The target is a glutaredoxin domain-containing protein from Dictyostelia.

Target sequence: MNRYLFKVGTQTTSFLLRSNNQVFRSFSTEKKSILETIDQQVKGNPLVLYMKGTPSAPQCGFSNTVVRILEAEGVGKYESHNVLENDELRDGIKKYGEWPTIPQVYIKGELVGGADIMLNLYKSGELSKMLQDAGIIKN

Starting nanobody, numbered sequentially along the chain: QVQLVESGGGLVQPRGSLRLSCAASGFTFSRWDMSWYRQAPGKEREMVSTISPSGILTNYSDSVKGRFTISRDNAKNTVYLHMNSLKPEDTAVYYCNADNDEDGPWGQGTQVTVSS

Computed backbone of the complex, before any changes:
């Protein structure tokens, strides 16, 4: 199991422990960080969109642009997460992707980009190829 | 830290024009959405316009569409709002913002007053 507790200053309370009990201090319930949660989401789904709002009700023009691009490419159902409902997620996705803006699109576990990059890939035809190669749409 | 300094406001006659500027520092400007908000007396702060990091995507509120133009100069870390055909209803303090984040940070803003 991966340990994602080590952000800056990772440490814990292992009190201890050496209390003799290194094994016991390891028994504390493993805390799932927001970064671990995001990692599981992007790696567990072929396409993940982090956006403001939902695909049926986007709350930002840039998020809406990405939704419409995915529609135009023929993408069916996909995993999406509304960052406006969860501040920890909103901040966490910026750290996870090392990219400061929303929306963010992940394909096969890798950040593809936000609205600017998605639009450019769409216009060039490269997005269709990426989606086909990932098995998200048919040739 | 993050610093946003708005300027270019003033008193202007109806149907007049103004150009607002926002100088930014403390973050990698070219990687961030930039937005203009405004707050009139007694009203909540509202989004006016947003521009993507590269500048190729823009959005406007319905109330300013066709009259205002947002632009940015990533070499100068500056975002602009060109306001044309100004109306008394445009009277407000104008703020810029990174990431279109209503929680801030916010600067002092720049006052735009369109005389009646």
């Amino acid at each position: 199991m991966n340990r994602y507790l080590f952000k800056v200053g990772t440490q814990t309370t292992s009190f201890l422990l050496r209390s003799n009990n290194q094994v016991f201090r390891s028994f504390s319930t493993e805390k799932k960080s927001i970064l671990e949660t995001i990692d599981q989401q992007v790696k567990g789904n072929p396409l993940v969109l982090y956006m403001k709002g939902t695909p049926s009700a986007p709350q930002c023009g840039f998020s809406n642009t990405v939704v419409r691009i995915l529609e135009a490419e023929g993408v069916g159902k996909y995993e999406s997460h509304n960052v406006l409902e969860n501040d920890e997620l909103r901040d966490g996705i910026k750290k996870y992707g090392e990219w400061p803006t929303i929306p963010q699109v992940y394909i096969k576990g890798e950040l593809v980009g936000g609205a600017d990059i998605m639009l450019n890939l769409y216009k060039s035809g490269e997005l269709s190829k990426m989606l086909q190669d990932a098995g998200i749409i048919k040739n | 830290q993050v610093q946003l300094v708005e300027s270019g406001g003033g008193l202007v006659q109806p149907r007049g024009s103004l150009r607002l500027s926002c100088a930014a520092s403390g973050f990698t400007f070219s990687r961030w959405d930039m937005s203009w908000y405004r707050q009139a007396p007694g009203k909540e702060r509202e989004m006016v316009s947003t521009i993507s990091p590269s500048g190729i995507l823009t959005n406007y509120s319905d109330s300013v569409k066709g009259r205002f133009t947002i632009s940015r100069d990533n070499a100068k870390n500056t975002v602009y709002l060109h306001m044309n055909s100004l109306k008394p209803e445009d009277t407000a303090v104008y703020y810029c913002n990174a990431d279109n984040d209503e929680d801030g940070p916010w600067g002092q803003g720049t006052q735009v007053t369109v005389s009646s």

Every structure and outcome here comes from computational prediction, not from a binding experiment.

## Round 1: Leu57Asp

Think of Leu57Asp, in the binder's CDR2, as a predicted downgrade to binding. It trades a hydrophobic side chain for a negative charge, but neither the starting nanobody nor the variant docks convincingly, so contacts cannot explain the result. The starting design stays.

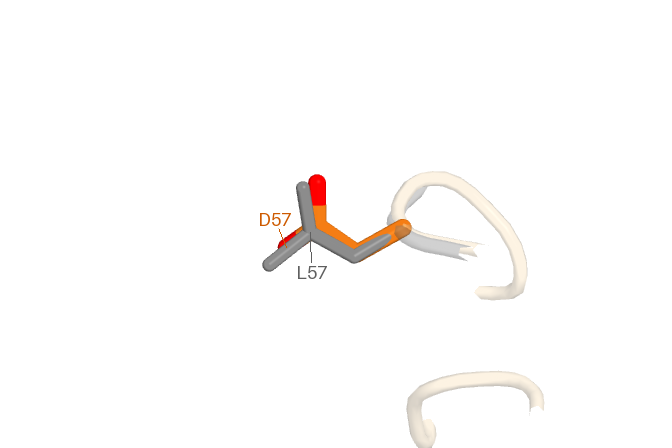
Leu57Asp with the old binder laid onto the new pose, the old side chain gray and the new one orange; target residues would be blue, but none is close enough to draw. Throughout, dashed lines are the polar contacts of just the one model drawn; some don't hold up in repeat predictions, and the text doesn't count them.

## Round 2: Ser52Phe and Ser54Lys

The Ser52Phe and Ser54Lys variant probably binds the target worse, going by the prediction. Two small CDR2 serines give way to an aromatic ring and a long, positive side chain. The pose remains uncertain, leaving no dependable contacts to interpret, and the pair is dropped.

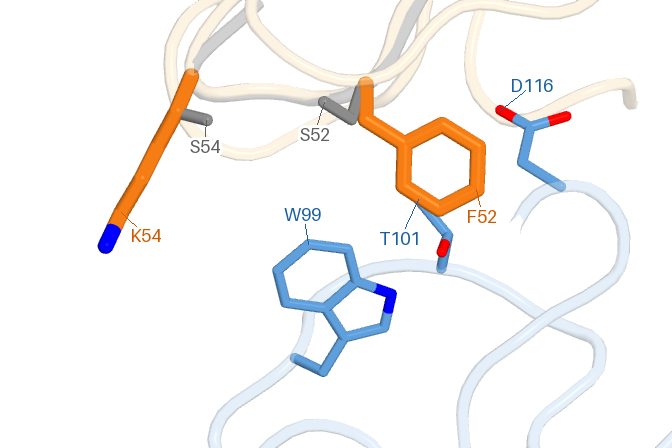
Ser52Phe and Ser54Lys near target Trp99, Thr101 and Asp116, with the old binder laid onto the new pose.

## Round 3: Asn100Glu

Judged against the starting design, Asn100Glu confers improved predicted binding. The nanobody now has a credible pose, in which the new CDR3 glutamate forms a salt bridge with Lys52 on a target loop. That charge pairing, unavailable to neutral asparagine, may help settle the binder. This becomes the current lead.

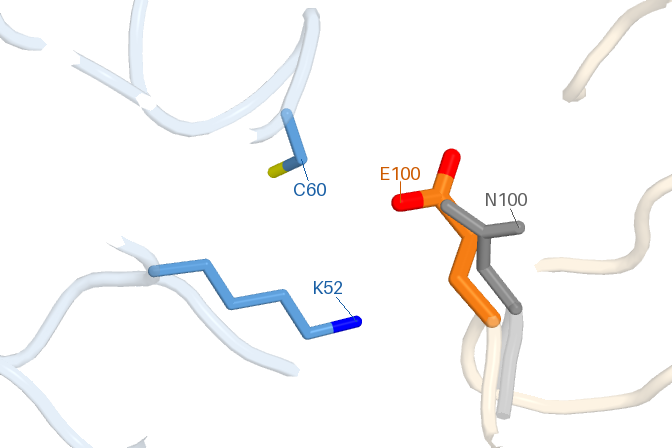
Asn100Glu with target Lys52 and Cys60.

## Round 4: Leu57Ile

The Leu57Ile form of the binder is predicted to grip the target much more tightly. Both side chains sit against a hydrophobic patch formed by the target's helical Phe62, Ala115 and Leu119. Elsewhere, binder Ile56 gains contact with target Leu119, while binder Glu100 loses its salt bridge.

Isoleucine branches closer to the backbone than leucine, so my inference is that it fits the patch better and helps position its neighbor. The replacement is carried forward.

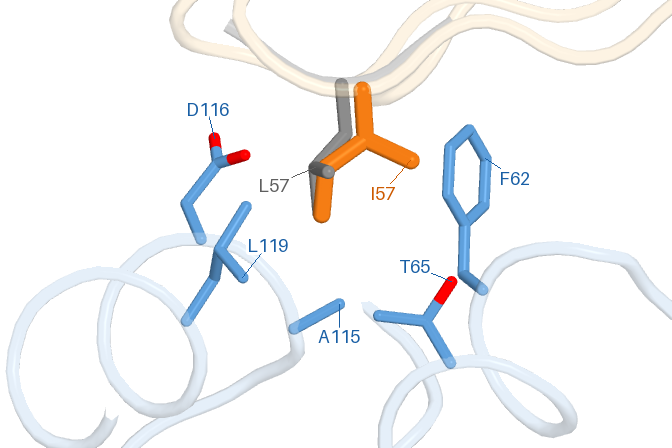
Leu57Ile with target Phe62, Thr65, Ala115, Asp116 and Leu119.

## Round 5: Arg31Ala and Ile57Asn

Think of Arg31Ala with Ile57Asn as a major downgrade to predicted binding. In the current lead, CDR1 Arg31 lies against target Trp99 and Pro100, and Ile57 covers the hydrophobic patch. The variant has no reliable pose. Alanine lacks arginine's reach and asparagine is a polar partner for a greasy surface, so either could be responsible. Neither is kept.

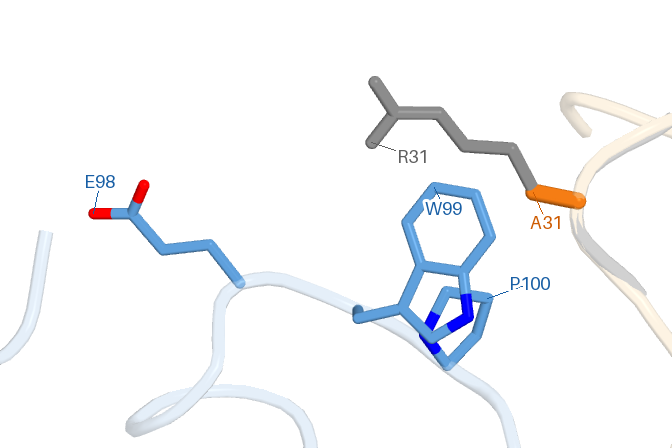
Arg31Ala near target Glu98, Trp99 and Pro100, with the variant laid onto the earlier pose.

## Round 6: Pro53Ala and Asn59Ile

The Pro53Ala and Asn59Ile variant probably binds worse, according to the model. In CDR2, Pro53 rests against target Thr101, whereas alanine only grazes target Asp116. Ile59 keeps asparagine's contact with target Gly61 and adds Phe62. Binder Asp33 and Asp99 also reach target Thr101, and Asp99 hydrogen-bonds to the backbone of target Ile102.

These gains do not explain the decline. Losing proline's rigidity may matter, but the replacements are not separated, and both are discarded.

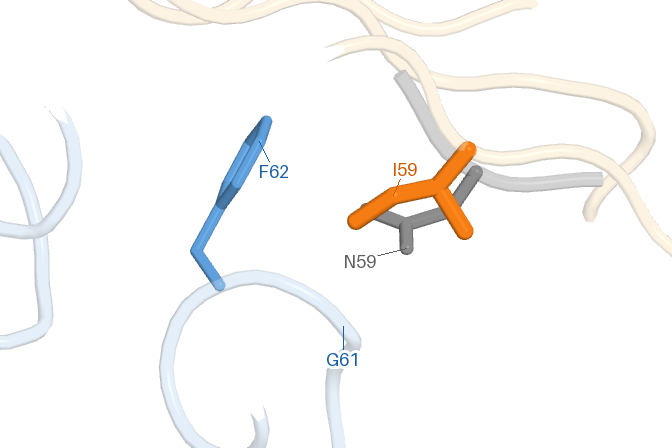
Asn59Ile with target Gly61 and Phe62.

## Round 7: Glu100Tyr

Judged against the current lead, Glu100Tyr confers greatly diminished predicted binding. The glutamate only brushes target Lys52, Cys60, Phe62 and Arg90. Tyrosine settles against Cys60, but the pose shifts: binder Pro53 leaves target Thr101, and binder Asp99 loses its salt bridge and backbone hydrogen bond to target Arg90. Fitting the ring seems to cost better interactions nearby, so Glu100 stays.

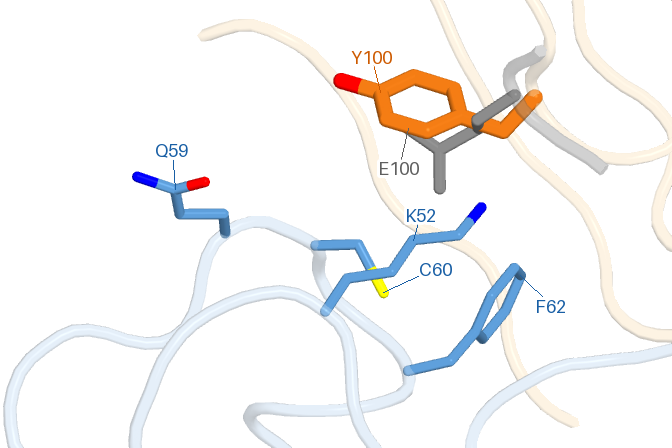
Glu100Tyr with target Lys52, Gln59, Cys60 and Phe62.

## Round 8: Trp32Ile and Asp99Glu

The Trp32Ile and Asp99Glu form is expected to grip the target more tightly. In CDR1, isoleucine preserves tryptophan's contact with target Pro100. In CDR3, glutamate retains aspartate's salt bridges to target Lys52, Arg90 and Lys94 and its backbone hydrogen bonds to Lys52 and Arg90, while adding contact with Thr101. Meanwhile, binder Arg31 loses target Trp99, and binder Pro53 loses Thr101.

The longer acid may suit this basic cluster better, although the credit cannot be divided between the replacements. Both enter the current lead.

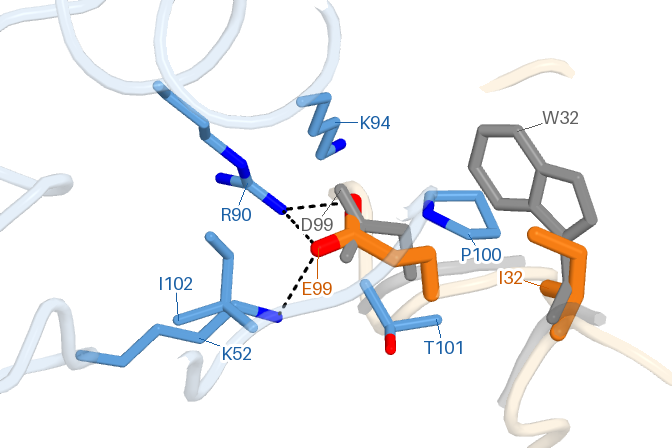
Asp99Glu and Trp32Ile with target Lys52, Arg90, Lys94, Pro100, Thr101 and Ile102.

## Round 9: Ile32Val and Ile56Val

Think of Ile32Val with Ile56Val as a computed downgrade to binding. Each side chain loses one carbon. Val32 still meets target Pro100, but Val56 only skims target Asp116 and Leu119, where isoleucine sits snugly. Binder Ser54 gains some packing against Asp116. Reduced reach at position 56 is a plausible but untested cause, and both isoleucines stay.

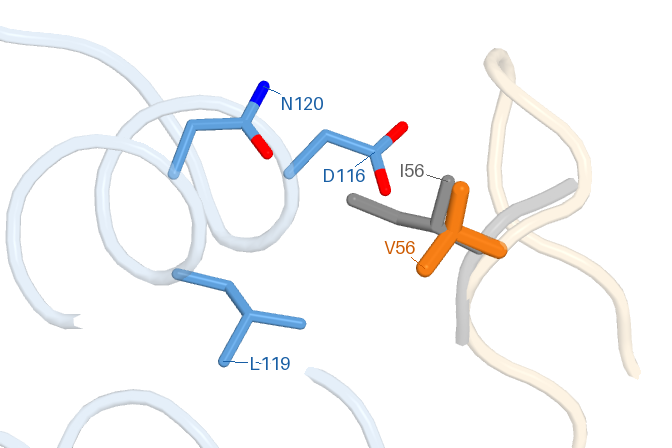
Ile56Val with target Asp116, Leu119 and Asn120.

## Round 10: Arg31Ile

The Arg31Ile variant probably binds far worse, as modelled. Isoleucine keeps the contact with target Pro100 but cannot reproduce arginine's hydrogen bond to the backbone of target Glu98. Binder Glu99 also exchanges its backbone hydrogen bond to target Arg90 for a bond to the backbone of Ile102. This suggests that position 31 needs a long hydrogen-bond donor as well as packing surface. Arg31 remains.

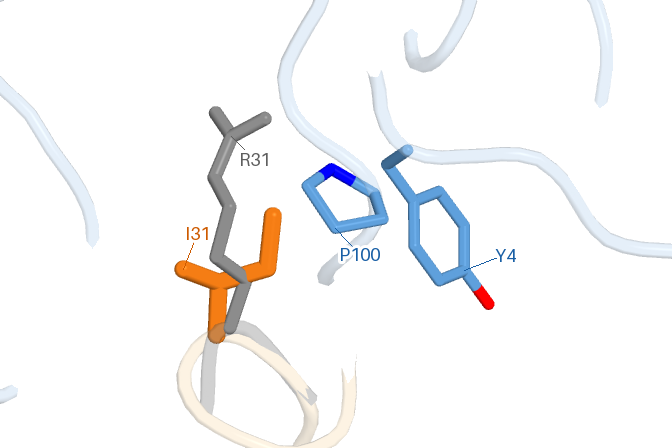
Arg31Ile with target Tyr4 and Pro100, the old binder laid onto the new pose.

## Round 11: Pro53Tyr

Judged against the current lead, Pro53Tyr confers diminished predicted binding. Proline has only a glancing contact with target Asp116, while tyrosine lies against both Asp116 and Trp99. Binder Asp33 gains target Thr101 and binder Ile57 gains Asp116, but binder Glu99 loses Thr101.

The added packing does not pay off. Since the variant carrying alanine here also falls behind, proline may matter mainly for shaping CDR2. It stays.

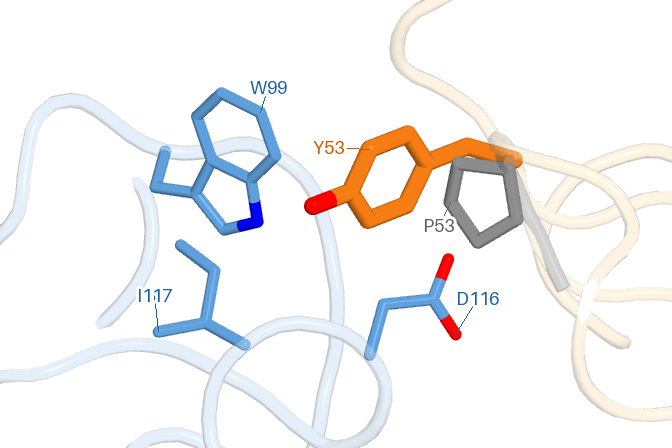
Pro53Tyr with target Trp99, Asp116 and Ile117.

## Round 12: Asp33Leu and Ile56Leu

The Asp33Leu and Ile56Leu form is predicted to grip the target much less tightly. In the current lead, CDR1 Asp33 touches target Phe62, and Ile56 lies against target Asp116 and Leu119. With both leucines, the model cannot place the binder confidently. Extra bulk at 33 or altered branching at 56 could disturb the fit, and the pair is rejected.

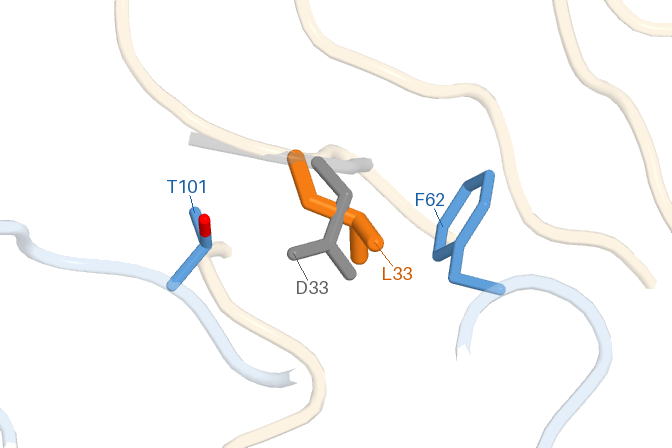
Asp33Leu with target Phe62 and Thr101.

## Round 13: Ile51Asp and Ser54Thr

Think of Ile51Asp with Ser54Thr as a steep downgrade to predicted binding. CDR2 position 51 hardly meets target Phe62 with either side chain. Thr54 keeps serine's side-chain and backbone hydrogen bonds to target Asp116 and adds packing there.

The contacts do not account for the drop. Position 51 usually faces into a nanobody's core, so a charge there might unsettle the loop, but that is conjecture. Neither replacement is kept.

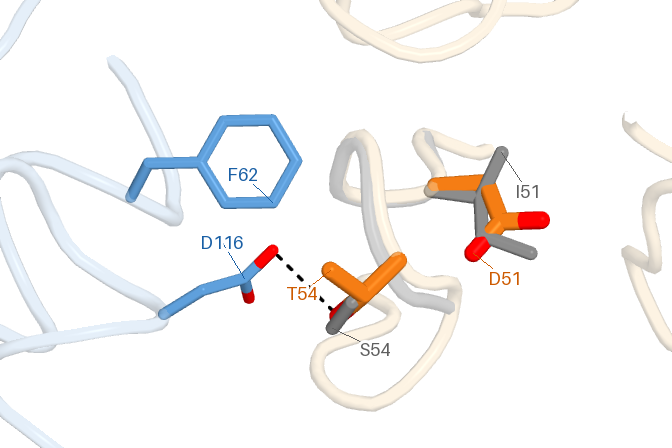
Ser54Thr and Ile51Asp with target Phe62 and Asp116.

## Round 14: Thr50Phe and Ile57Lys

The Thr50Phe and Ile57Lys variant probably binds much worse, by the prediction. CDR2 Thr50 and Ile57 both contact target Phe62 in the current lead, with Ile57 extending to Ala115 and Leu119. The variant has no trustworthy pose. A large ring could crowd Phe62, and lysine brings a charge to a hydrophobic patch. Either might do the damage, and both are dropped.

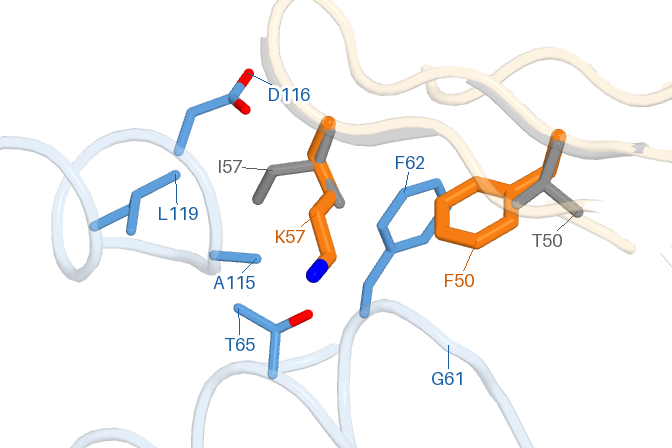
Ile57Lys and Thr50Phe near target Gly61, Phe62, Ala115 and Leu119, with the variant laid onto the earlier pose.

## Round 15: Ile57Leu

Judged against the current lead, Ile57Leu confers sharply diminished predicted binding. Leucine still touches target Phe62, Ala115 and Leu119, but binder Ile56 loses target Leu119 and binder Glu99 loses target Thr101. This mirrors round 4 in a different background, supporting the idea that shape matters here beyond hydrophobicity alone. Ile57 stays.

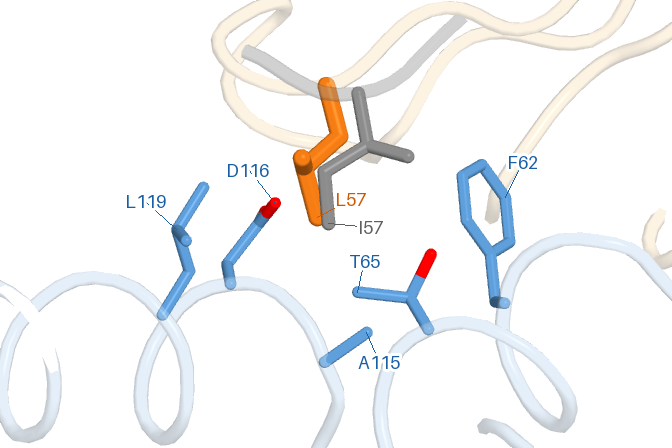
Ile57Leu with target Phe62, Thr65, Ala115, Asp116 and Leu119.

## Round 16: Ser52Asp and Glu102Met

The Ser52Asp and Glu102Met form is expected to grip the target far less tightly. Binder Ser52 touches target Phe62 and hydrogen-bonds to target Asp116, while CDR3 Glu102 has no consistent target contact. The variant no longer docks convincingly. Repulsion between the new aspartate and Asp116 is a likely reason, though a contribution from Met102 cannot be excluded. Neither is adopted.

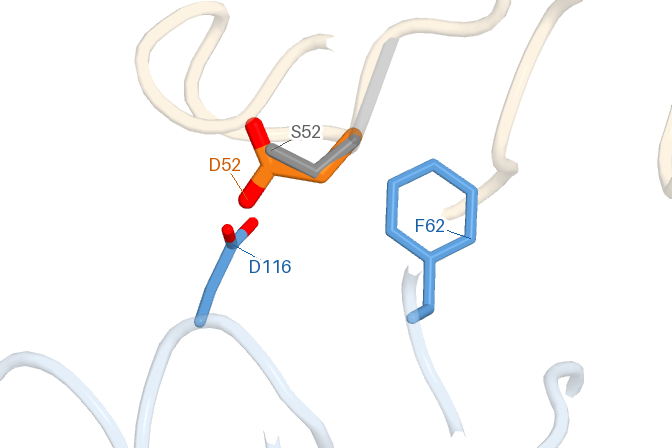
Ser52Asp near target Phe62 and Asp116, with the variant laid onto the earlier pose.

## What the target wants

The best design is the round 8 lead, carrying Trp32Ile, Leu57Ile, Asp99Glu and Asn100Glu. It has a confidently modelled interface and far better predicted binding than the start.

Final sequence: QVQLVESGGGLVQPRGSLRLSCAASGFTFSRIDMSWYRQAPGKEREMVSTISPSGIITNYSDSVKGRFTISRDNAKNTVYLHMNSLKPEDTAVYYCNAEEDEDGPWGQGTQVTVSS

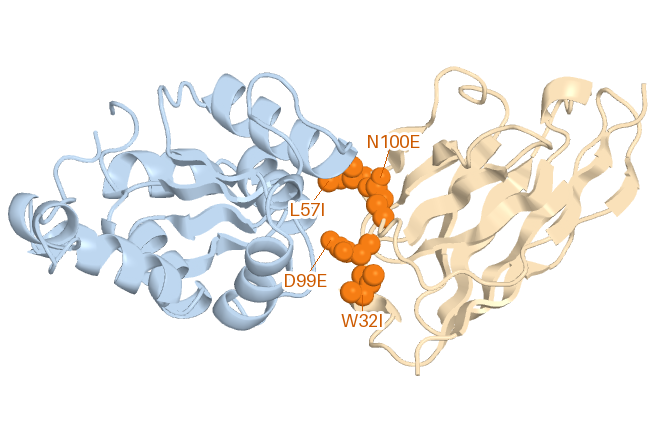
The final complex, with the target pale blue, the binder pale orange and side chains that differ from the start as orange spheres.

The predictions favor closely fitted hydrophobic side chains on the target's Phe62, Ala115 and Leu119 patch. Isoleucine at binder position 57 has the clearest support, with Ile56 beside it, Asp33 and Thr50 against Phe62, and Asn59 against target Gly61. Target Asp116 appears to suit small hydrogen-bond donors, supplied by binder Ser52 and Ser54, with Pro53 retained between them.

The target's Lys52, Arg90 and Lys94 favor an acidic CDR3, with binder Glu99 making the salt bridges and Glu100 alongside. Along the target's Glu98 to Pro100 loop, the predictions favor binder Arg31 for its backbone-directed hydrogen bond and packing, with Ile32 also against Pro100.

They argue against leucine or polar residues at binder position 57, losing Arg31, and tyrosine at 53 or 100. Less certainly, because the evidence comes from paired replacements, they disfavor acids at 51 or 52, bulky residues at 33, 50 or 52, and trimming or reshaping Ile56.